The target is a nucleotidyltransferase family protein from Bacillota, and the binder is a nanobody.

Target sequence, possibly one domain of the full protein: MEETLCYIGRKLNDHHIRWAVGASVMLHQLGLIEHPQDVDIHVATEDIDKADEIFQSIGQKQPKKKTKQYSTQFFYQYKVNGVDIDVMAGLAINCADGIFQHVFDQQSISQVISKRGVKIPFAALEDWFVLYLLLPKREVKVEMIENYLQLYGLQHPFLLERALRGYIPKEARERVIRLLGRDKV

Starting nanobody, the first parent sequence, numbered straight along the chain rather than by an antibody scheme: DVQLVESGGGSVQAGGSLRLSCAASGRTDGIINMAWFRQAPGKEREFVVAIFLRSDGRSYADSVKGRFTISVDNAKDTVYLQMNSLKPEDTAVYYCAAMSVSYEDEKVTIYWGLGTQVTVSS

Backbone model:
């Protein structure tokens, strides 16, 4: 998996794609999980067409599968060297009474780590806290991230504040506000 | 279960130095990071510094950057906090914390030491 991530990263970086890896690979990097599952990549919406060309040149684009919980503008799946890759731009999650719109930009990149000479940008726990909170059956990962951020404090409080600016379900909004309040105290 | 034991606290005049230690024992194989927090009387506990054992990364609170240094021994069971250029506002009980992950249970547990007193006189 790391070798394939570095191969992808070199290609994306050489073409100046704004991207970040999140979800299980991000959690694994922090030691919160033992085995990453898939590679989940966010790409800036303005770069998605070029990213799609790059991924099709190095792997096989897969048929779209079950996405009724998402209204994401671009959600592509690839297999690259036997590794499953999810690529998203304009990520949006369907909720009971609205749609949560995720913003991905330079502020969404928490840290850049060099692996095998390749700069790998990682997403922020704050963004994935909100994303997992809105997805079904993700409470374990929500609690892992929540405990991490409560202990060490927020590194990117702006990302939580930004998530509150648009639509977000009431229960999730209250939980985000509580997490923000602990950082200020 | 993990136990954390702090040592090295004491009294020092402003401008002085102290070195704190935190020894972890028990089931330490799940520890992914260790940290120092401090609590002055009448104030809330605040973050001081962390070391992330998997990446060898370090994070310092702004109030201590350049004055405090965290390190870890080769076995990664003991962390040290070198505190230089101490100020009266550094007076607090210093607590060691460790974040441990059980992959089998998919559970994060935070362990705390009992604390060690640091007093900095004017």
């Amino acid at each position: 998996m790391e070798e394939t991530l570095c191969y992808i990263g070199r290609k994306l970086n050489d073409h100046h794609i704004r991207w970040a890896v999140g979800a299980s690979v991000m959690l694994h990097q922090l030691g919160l999980i033992e085995h990453p599952q898939d590679v989940d990549i966010h790409v800036a919406t303005e770069d998605i067409d070029k990213a799609d060309e790059i991924f099709q040149s190095i792997g096989q684009k897969q048929p779209k599968k079950k996405t009724k919980q998402y209204s994401t503008q671009f959600f592509y799946q690839y297999k690259v060297n036997g590794v499953d890759i999810d690529v998203m731009a304009g990520l949006a999650i369907n909720c009971a009474d609205g749609i949560f719109q995720h913003v991905f930009d330079q502020q969404s990149i928490s840290q850049v780590i060099s692996k095998r000479g390749v700069k790998i940008p990682f997403a922020a726990l704050e963004d994935w806290f909100v994303l997992y909170l809105l997805l079904p059956k993700r409470e374990v990962k929500v609690e892992m991230i929540e405990n991490y951020l409560q202990l060490y404090g927020l590194q990117h409080p702006f990302l939580l504040e930004r998530a509150l600016r648009g639509y977000i379900p009431k229960e999730a909004r209250e939980r985000v506000i509580r997490l923000l309040g602990r950082d200020k105290v | 279960d993990v136990q954390l034991v702090e040592s090295g606290g004491g009294s020092v005049q402003a401008g002085g130095s102290l070195r704190l230690s935190c020894a972890a024992s028990g089931r330490t194989d799940g520890i992914i990071n260790m940290a120092w927090f401090r609590q002055a009387p009448g104030k809330e506990r605040e973050f001081v510094v962390a070391i992330f054992l998997r990446s060898d990364g370090r994070s310092y609170a702004d109030s201590v950057k350049g004055r405090f240094t965290i390190s870890v021994d080769n076995a990664k069971d003991t962390v040290y906090l070198q505190m230089n250029s101490l100020k009266p506002e550094d007076t607090a009980v210093y607590y060691c914390a460790a974040m441990s992950v059980s992959y089998e249970d998919e559970k994060v547990t935070i362990y705390w030491g009992l604390g060690t007193q640091v007093t900095v006189s004017s």

Nothing here has been measured in a lab: the structures are computed models, and every call on whether a mutation helps or hurts is a prediction drawn from them.

The first variant carries two mutations, R54N in CDR2 and V101A in CDR3. In the parent sequence, R54 packs against G31 of the target, in the loop that follows a short helix, and V101 rests on the target's L32 in the same loop. Note on R54N with V101A: predicted binding goes down, and by a large margin. The model no longer settles on a placement for either new residue, so there are no new contacts to read. Both mutations shorten a side chain facing this loop, and R54N also removes a positive charge; either loss could plausibly matter, and the pair cannot be separated. The parent sequence stays as it was.

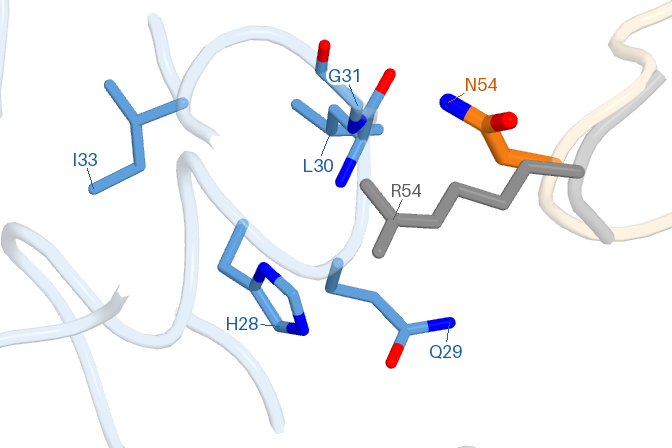
R54N in CDR2, with the old side chain in gray, the new one in orange and target residues H28, Q29, L30, G31 and I33 in blue. The close-ups each come from a single predicted structure, whose polar contacts are dashed; the discussion ignores those that don't recur across predictions.

The next variant pairs M34Y in CDR1 with Y103F in CDR3. M34 only grazes the target's Y152. Y103 does more: its side chain hydrogen-bonds to the backbone of the target's G31 and packs against I33 and E34. The modeled complex suggests that the pair loosens binding to the target, a plain loss rather than a large one. Neither new residue has a reliable position. Y103F takes away the hydroxyl, and with it the means to make that hydrogen bond, which may account for part of the loss, but M34Y also adds bulk and could be just as responsible. The parent sequence is unchanged.

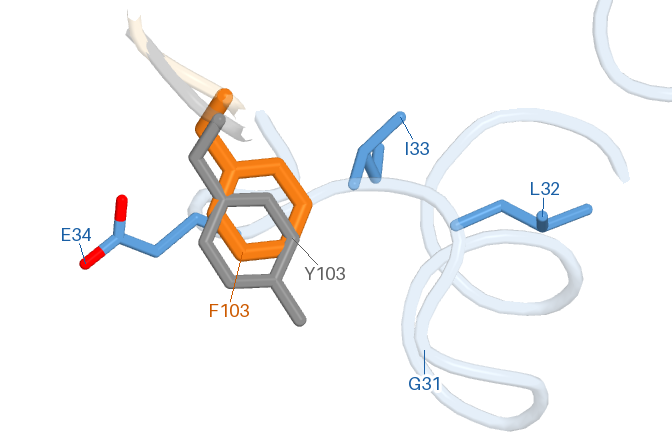
Y103F in CDR3, beside target residues G31, L32, I33 and E34.

I110T is a single mutation near the end of CDR3. I110 packs against L151, on the long helix near the target's C-terminal end. Comment attached to I110T: it seems to help binding, with a large predicted gain. T110 still packs against L151, so the contacts alone don't explain the size of the improvement. One possibility is that a smaller side chain with a hydroxyl suits this spot, where the polar N147 lies close to L151, better than a purely greasy one. I110T is carried forward, and the parent sequence now has T110.

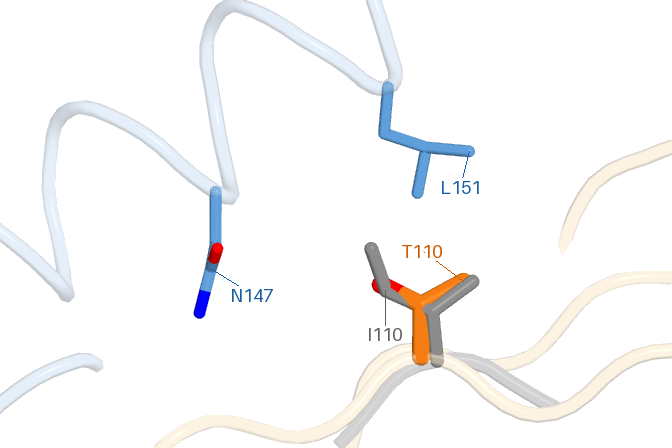
I110T in CDR3, with target residues N147 and L151.

A50L enlarges a small CDR2 residue. A50 packs against the target's Y152, close to where F52 of the binder also meets that ring. In the model, A50L renders the binder far less sticky toward the target. L50 keeps the contact with Y152, but F52 loses its own hold there and packs on the target's L30 instead. The likely reading is crowding: the extra bulk at position 50 comes at the expense of a neighboring aromatic contact. The parent sequence keeps A50.

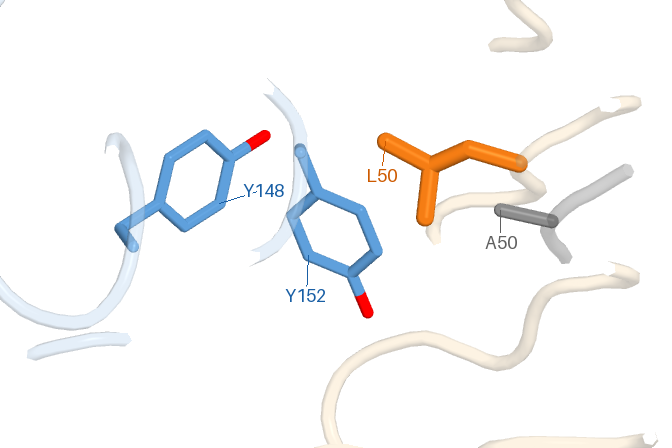
A50L in CDR2, with target residues Y148 and Y152.

The next variant combines N33T in CDR1 with F52G in CDR2. N33 hydrogen-bonds to the target's Y152 and packs against it, while F52 packs on both Y148 and Y152. With both changed, the variant is likely a much poorer binder than the parent sequence. T33 packs on L151 and Y152 but no longer shows the hydrogen bond, G52 does little more than brush Y152, and the binder's M99 loses its contact with L151. Glycine has no side chain to offer an aromatic surface, which probably costs something, although N33T may contribute as well. Neither mutation is kept.

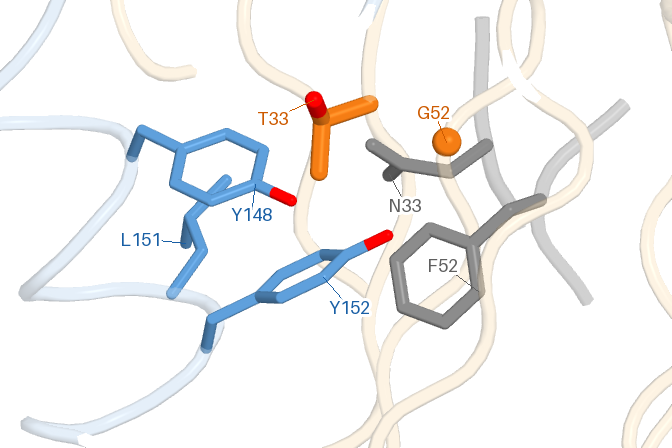
N33T in CDR1 and F52G in CDR2, with target residues Y148, L151 and Y152.

A35G and F52M come together next. A35, in CDR1, packs against the target's Y152, and F52 packs on Y148 and Y152. The predicted binding outlook for the pair is strongly negative. The model cannot place G35 or M52 with any assurance, so the contacts offer no direct explanation. Methionine is hydrophobic but not aromatic, and glycine gives up the small methyl group of alanine; both changes thin out the surface offered to Y152, and which one matters more is open. The parent sequence stands.

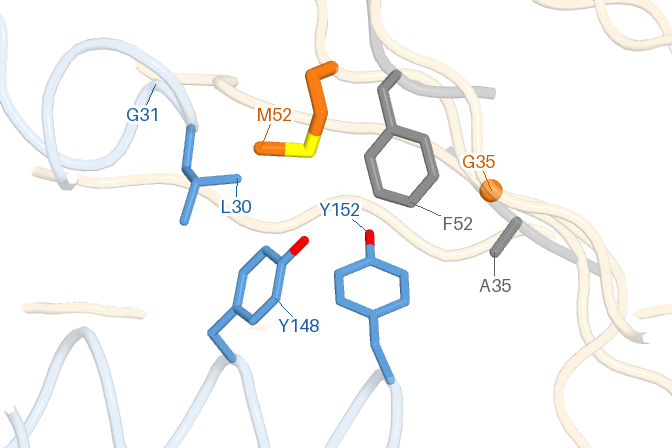
F52M in CDR2 and A35G in CDR1, with target residues L30, G31, Y148 and Y152.

V101Y returns to a CDR3 position already seen, this time on its own. V101 still packs on the target's L32. Note on V101Y: predicted binding goes down sharply. The whole pose shifts. Y101 leaves L32 and packs on V140 and M144 of the long helix, while the binder's M99 loses L151. Tyrosine is much larger than valine, so the likely problem is that it can be accommodated only by moving the rest of the interface. V101 stays.

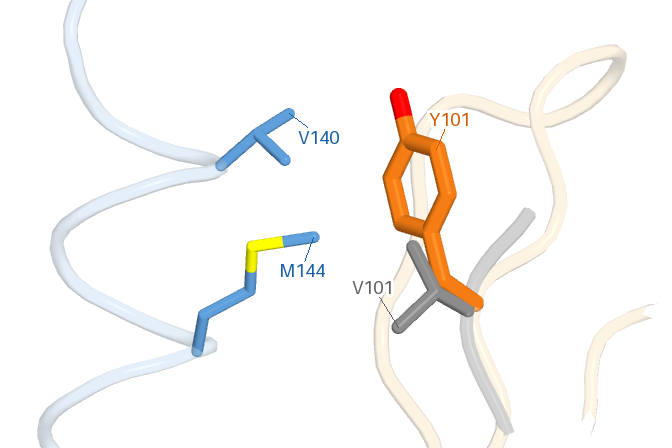
V101Y in CDR3, with target residues V140 and M144.

The next variant joins Y103F to T110I, which puts back the isoleucine that I110T replaced. Y103 makes its side-chain hydrogen bond to the backbone of G31 and packs on I33 and E34; T110 packs on L151. The modeled complex suggests that this pair greatly loosens binding to the target. Neither F103 nor I110 is placed reliably. Undoing a mutation that brought a large predicted gain could account for much of the damage, so this result says little about Y103F by itself. The parent sequence keeps both Y103 and T110.

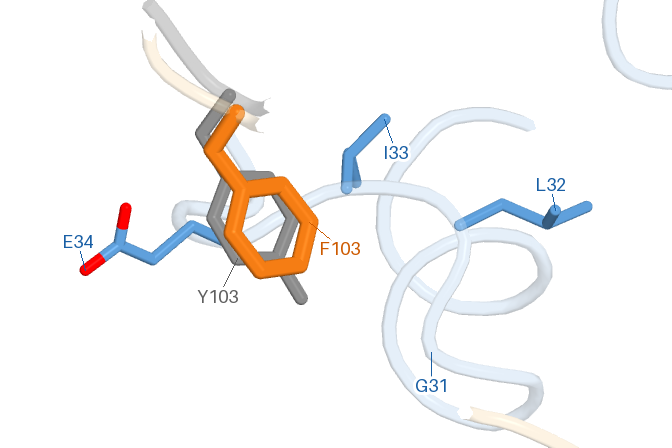
Y103F in CDR3, beside target residues G31, L32, I33 and E34.

I32L in CDR1 is tried with Y103V in CDR3. The binder's I32 packs on G31 and L32 of the target, and Y103 has the hydrogen bond and packing just described. Comment attached to the pair: it seems to hurt binding badly. The new leucine at 32 only skims G31 and L32, V103 has no lasting contact with the target, and M99 again loses L151. Valine can neither make a side-chain hydrogen bond nor reach as far as tyrosine, a plausible part of the loss, but I32L weakens its own contact too. Nothing is carried forward.

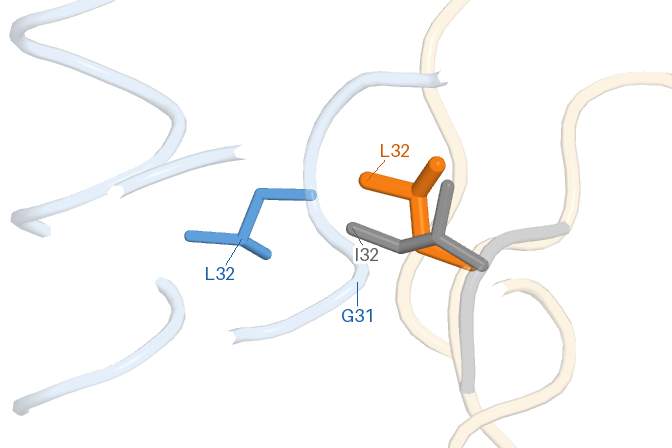
I32L in CDR1, with target residues G31 and L32.

S55I in CDR2 is combined with V101I in CDR3. S55 makes no steady contact with the target, and V101 packs on the target's L32. In the model, the two mutations together render the binder stickier toward the target, a plain gain. I55 now packs on H28 and G31, and I101 packs on M144. Both changes add hydrophobic surface, and isoleucine is only slightly larger than valine, so position 101 may gain reach without the bulk of a tyrosine. How much each contributes is not known. Both are carried forward, and the parent sequence now has I55, I101 and T110. In its model Y103 packs on V140, and R54 reaches I33.

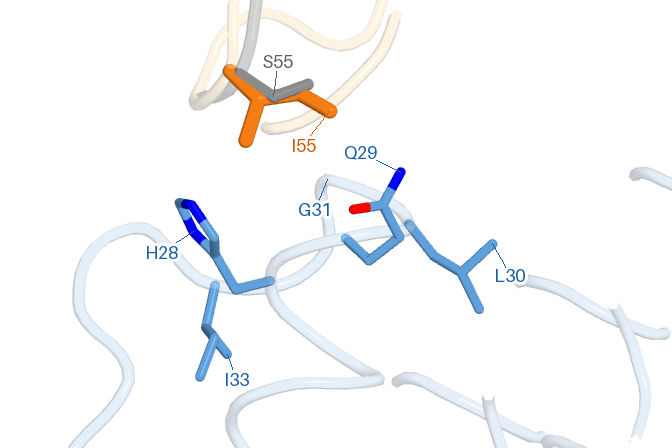
S55I in CDR2, with target residues H28, Q29, L30, G31 and I33.

I32V in CDR1 is paired with G57R in CDR2. I32 packs on the target's L32, while G57 has no steady contact. The variant is likely on par with the parent sequence. V32 only lightly meets G31 and L32, and R57 just reaches Q29 and Y148. M99 trades L151 for L32 and M144, while R54 loses I33 and I55 loses H28. New contacts and lost ones may simply offset each other. Neither mutation is adopted.

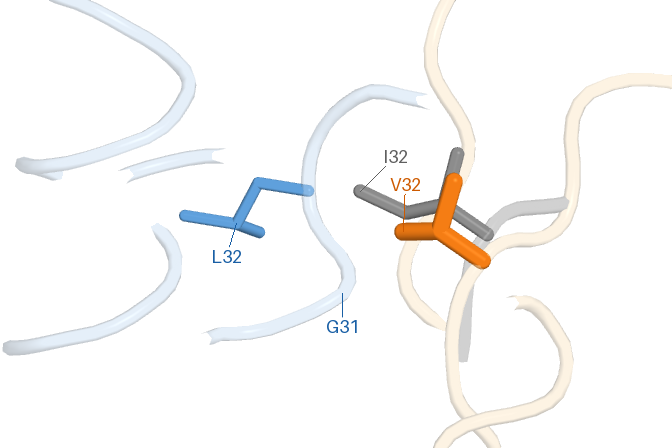
I32V in CDR1, with target residues G31 and L32.

G57R is then tested alone, again replacing a residue with no steady target contact. The predicted binding outlook is neutral. R57 hydrogen-bonds to the backbone of Q29, and the backbone of the binder's T110 gains a hydrogen bond to N147, yet R54 again loses I33 and I55 again loses H28. A long, charged side chain finds a partner here, but apparently at its neighbors' expense. The parent sequence keeps G57.

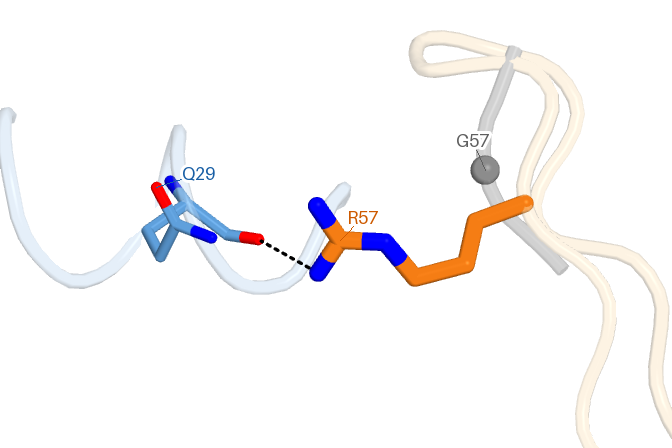
G57R in CDR2, with target residue Q29.

Y103E swaps the CDR3 tyrosine for an acidic residue. In the current parent sequence Y103 packs on V140, on the long helix. Note on Y103E: predicted binding stays put. E103 barely meets V140, as might be expected of a charged side chain beside a hydrophobic one. That so little changes suggests the tyrosine's packing carries little weight in this version of the binder. Y103 is retained.

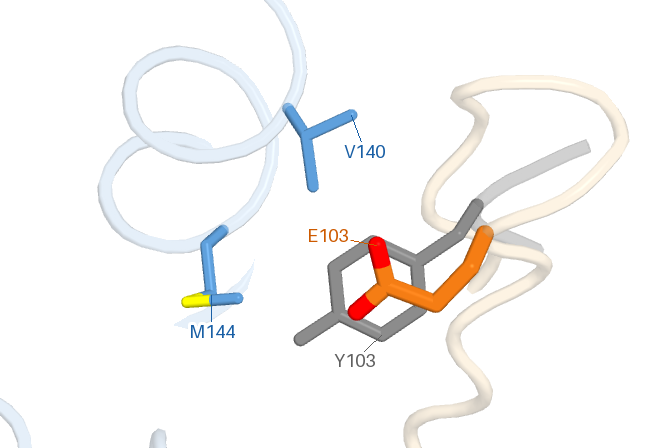
Y103E in CDR3, with target residues V140 and M144.

M99V shortens a CDR3 side chain that packs on N147, Y148 and L151. The modeled complex suggests that it does not change binding to the target. V99 has only faint contact with N147 and L151. The binder's I32 loses the target's L32, N33 loses its packing on Y152, and the backbone of V108 loses a hydrogen bond to N147, while E106 gains packing on E139. On contacts alone a loss would seem more natural, so they don't explain the neutral result. M99 stays.

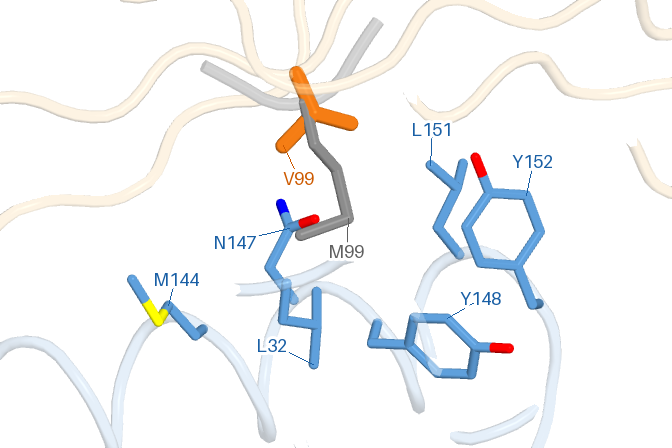
M99V in CDR3, with target residues L32, M144, N147, Y148, L151 and Y152.

A97Y places a large aromatic residue at the base of CDR3, where A97 only just meets L151. Comment attached to A97Y: it seems to hurt binding severely. The model gives no dependable position for Y97. A small residue with so little contact suggests a tight spot, and tyrosine is probably too big for it. A97 is kept.

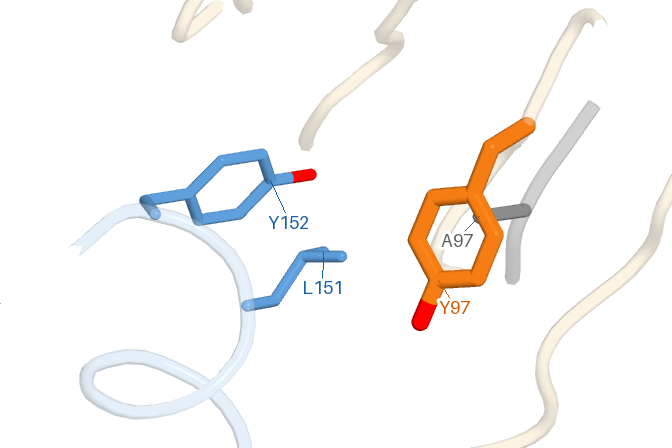
A97Y in CDR3, with target residues L151 and Y152.

F52T changes F52 by itself. In the current parent sequence F52 packs on G31, Y148 and Y152. In the model, F52T renders the binder less sticky toward the target, a plain loss. T52 keeps only G31. R54 also loses I33, I55 loses H28, and I101 loses M144. Threonine is smaller and not aromatic, so it likely cannot cover the two tyrosines as phenylalanine does. The parent sequence keeps F52.

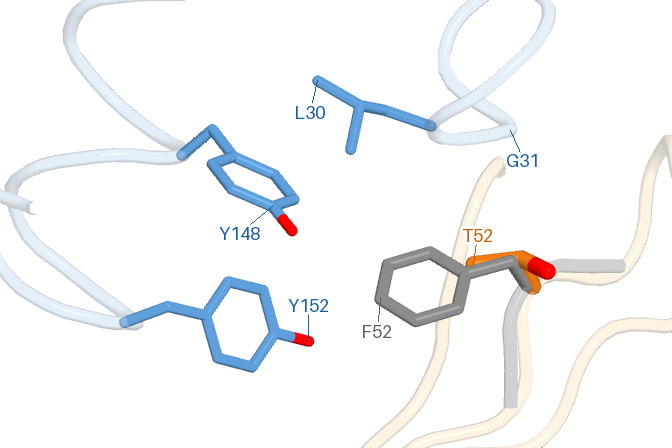
F52T in CDR2, with target residues L30, G31, Y148 and Y152.

The best design overall is therefore the starting nanobody with S55I, V101I and I110T, predicted to bind far better than the start: DVQLVESGGGSVQAGGSLRLSCAASGRTDGIINMAWFRQAPGKEREFVVAIFLRIDGRSYADSVKGRFTISVDNAKDTVYLQMNSLKPEDTAVYYCAAMSISYEDEKVTTYWGLGTQVTVSS

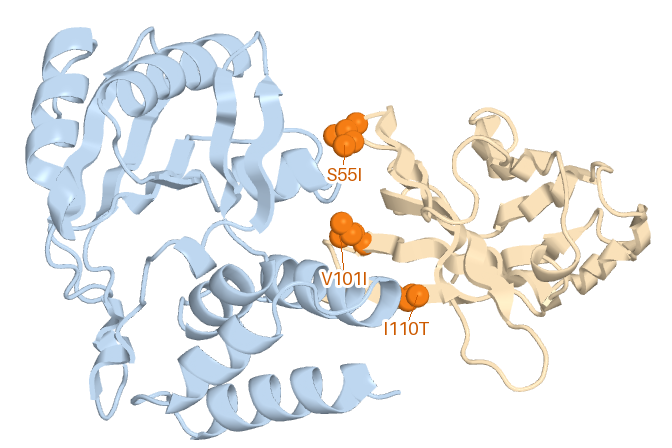
The whole complex, with the target in pale blue, the binder in pale orange and the side chains that differ from the start, I55, I101 and T110, as orange spheres.

The predictions favor a binder that covers two neighboring surfaces: the 28–34 stretch, and the long helix from E139 to Y152. The clearest need is an aromatic side chain at 52, over Y148 and Y152. F52T loses ground alone, and the variants with glycine or methionine there fare worse still, though each carries a second mutation. Around that ring, small residues are favored: A50 and A97 each tolerate enlargement badly. A35 also packs on Y152, but its only test came alongside F52M. N33 hydrogen-bonds to Y152 and is worth keeping, although its one replacement came with F52G.

At 110, threonine is strongly preferred to isoleucine; in the final model it hydrogen-bonds to N147 and packs on L151. At 101, a mid-sized hydrophobic residue looks best. Tyrosine is clearly too much, alanine fails in company with R54N, and isoleucine does well in company with S55I. Isoleucine at 55 adds contact with H28 and G31, but its share of that gain is unproven. R54 packs on I33 and E34 in the final model, and a positive charge near E34 makes sense, though R54N was never tried alone.

Other positions look more forgiving. In the later parent sequence, M99V, Y103E and G57R each leave predicted binding about level, as does I32V alongside G57R. Y103 deserves caution, because its earlier replacements all sat in losing pairs, when it was still modeled bonding to G31. What to avoid, then, is bulk beside Y152 and L151, loss of the aromatic ring at 52, and new contacts that pull R54 and I55 off the 28–34 stretch.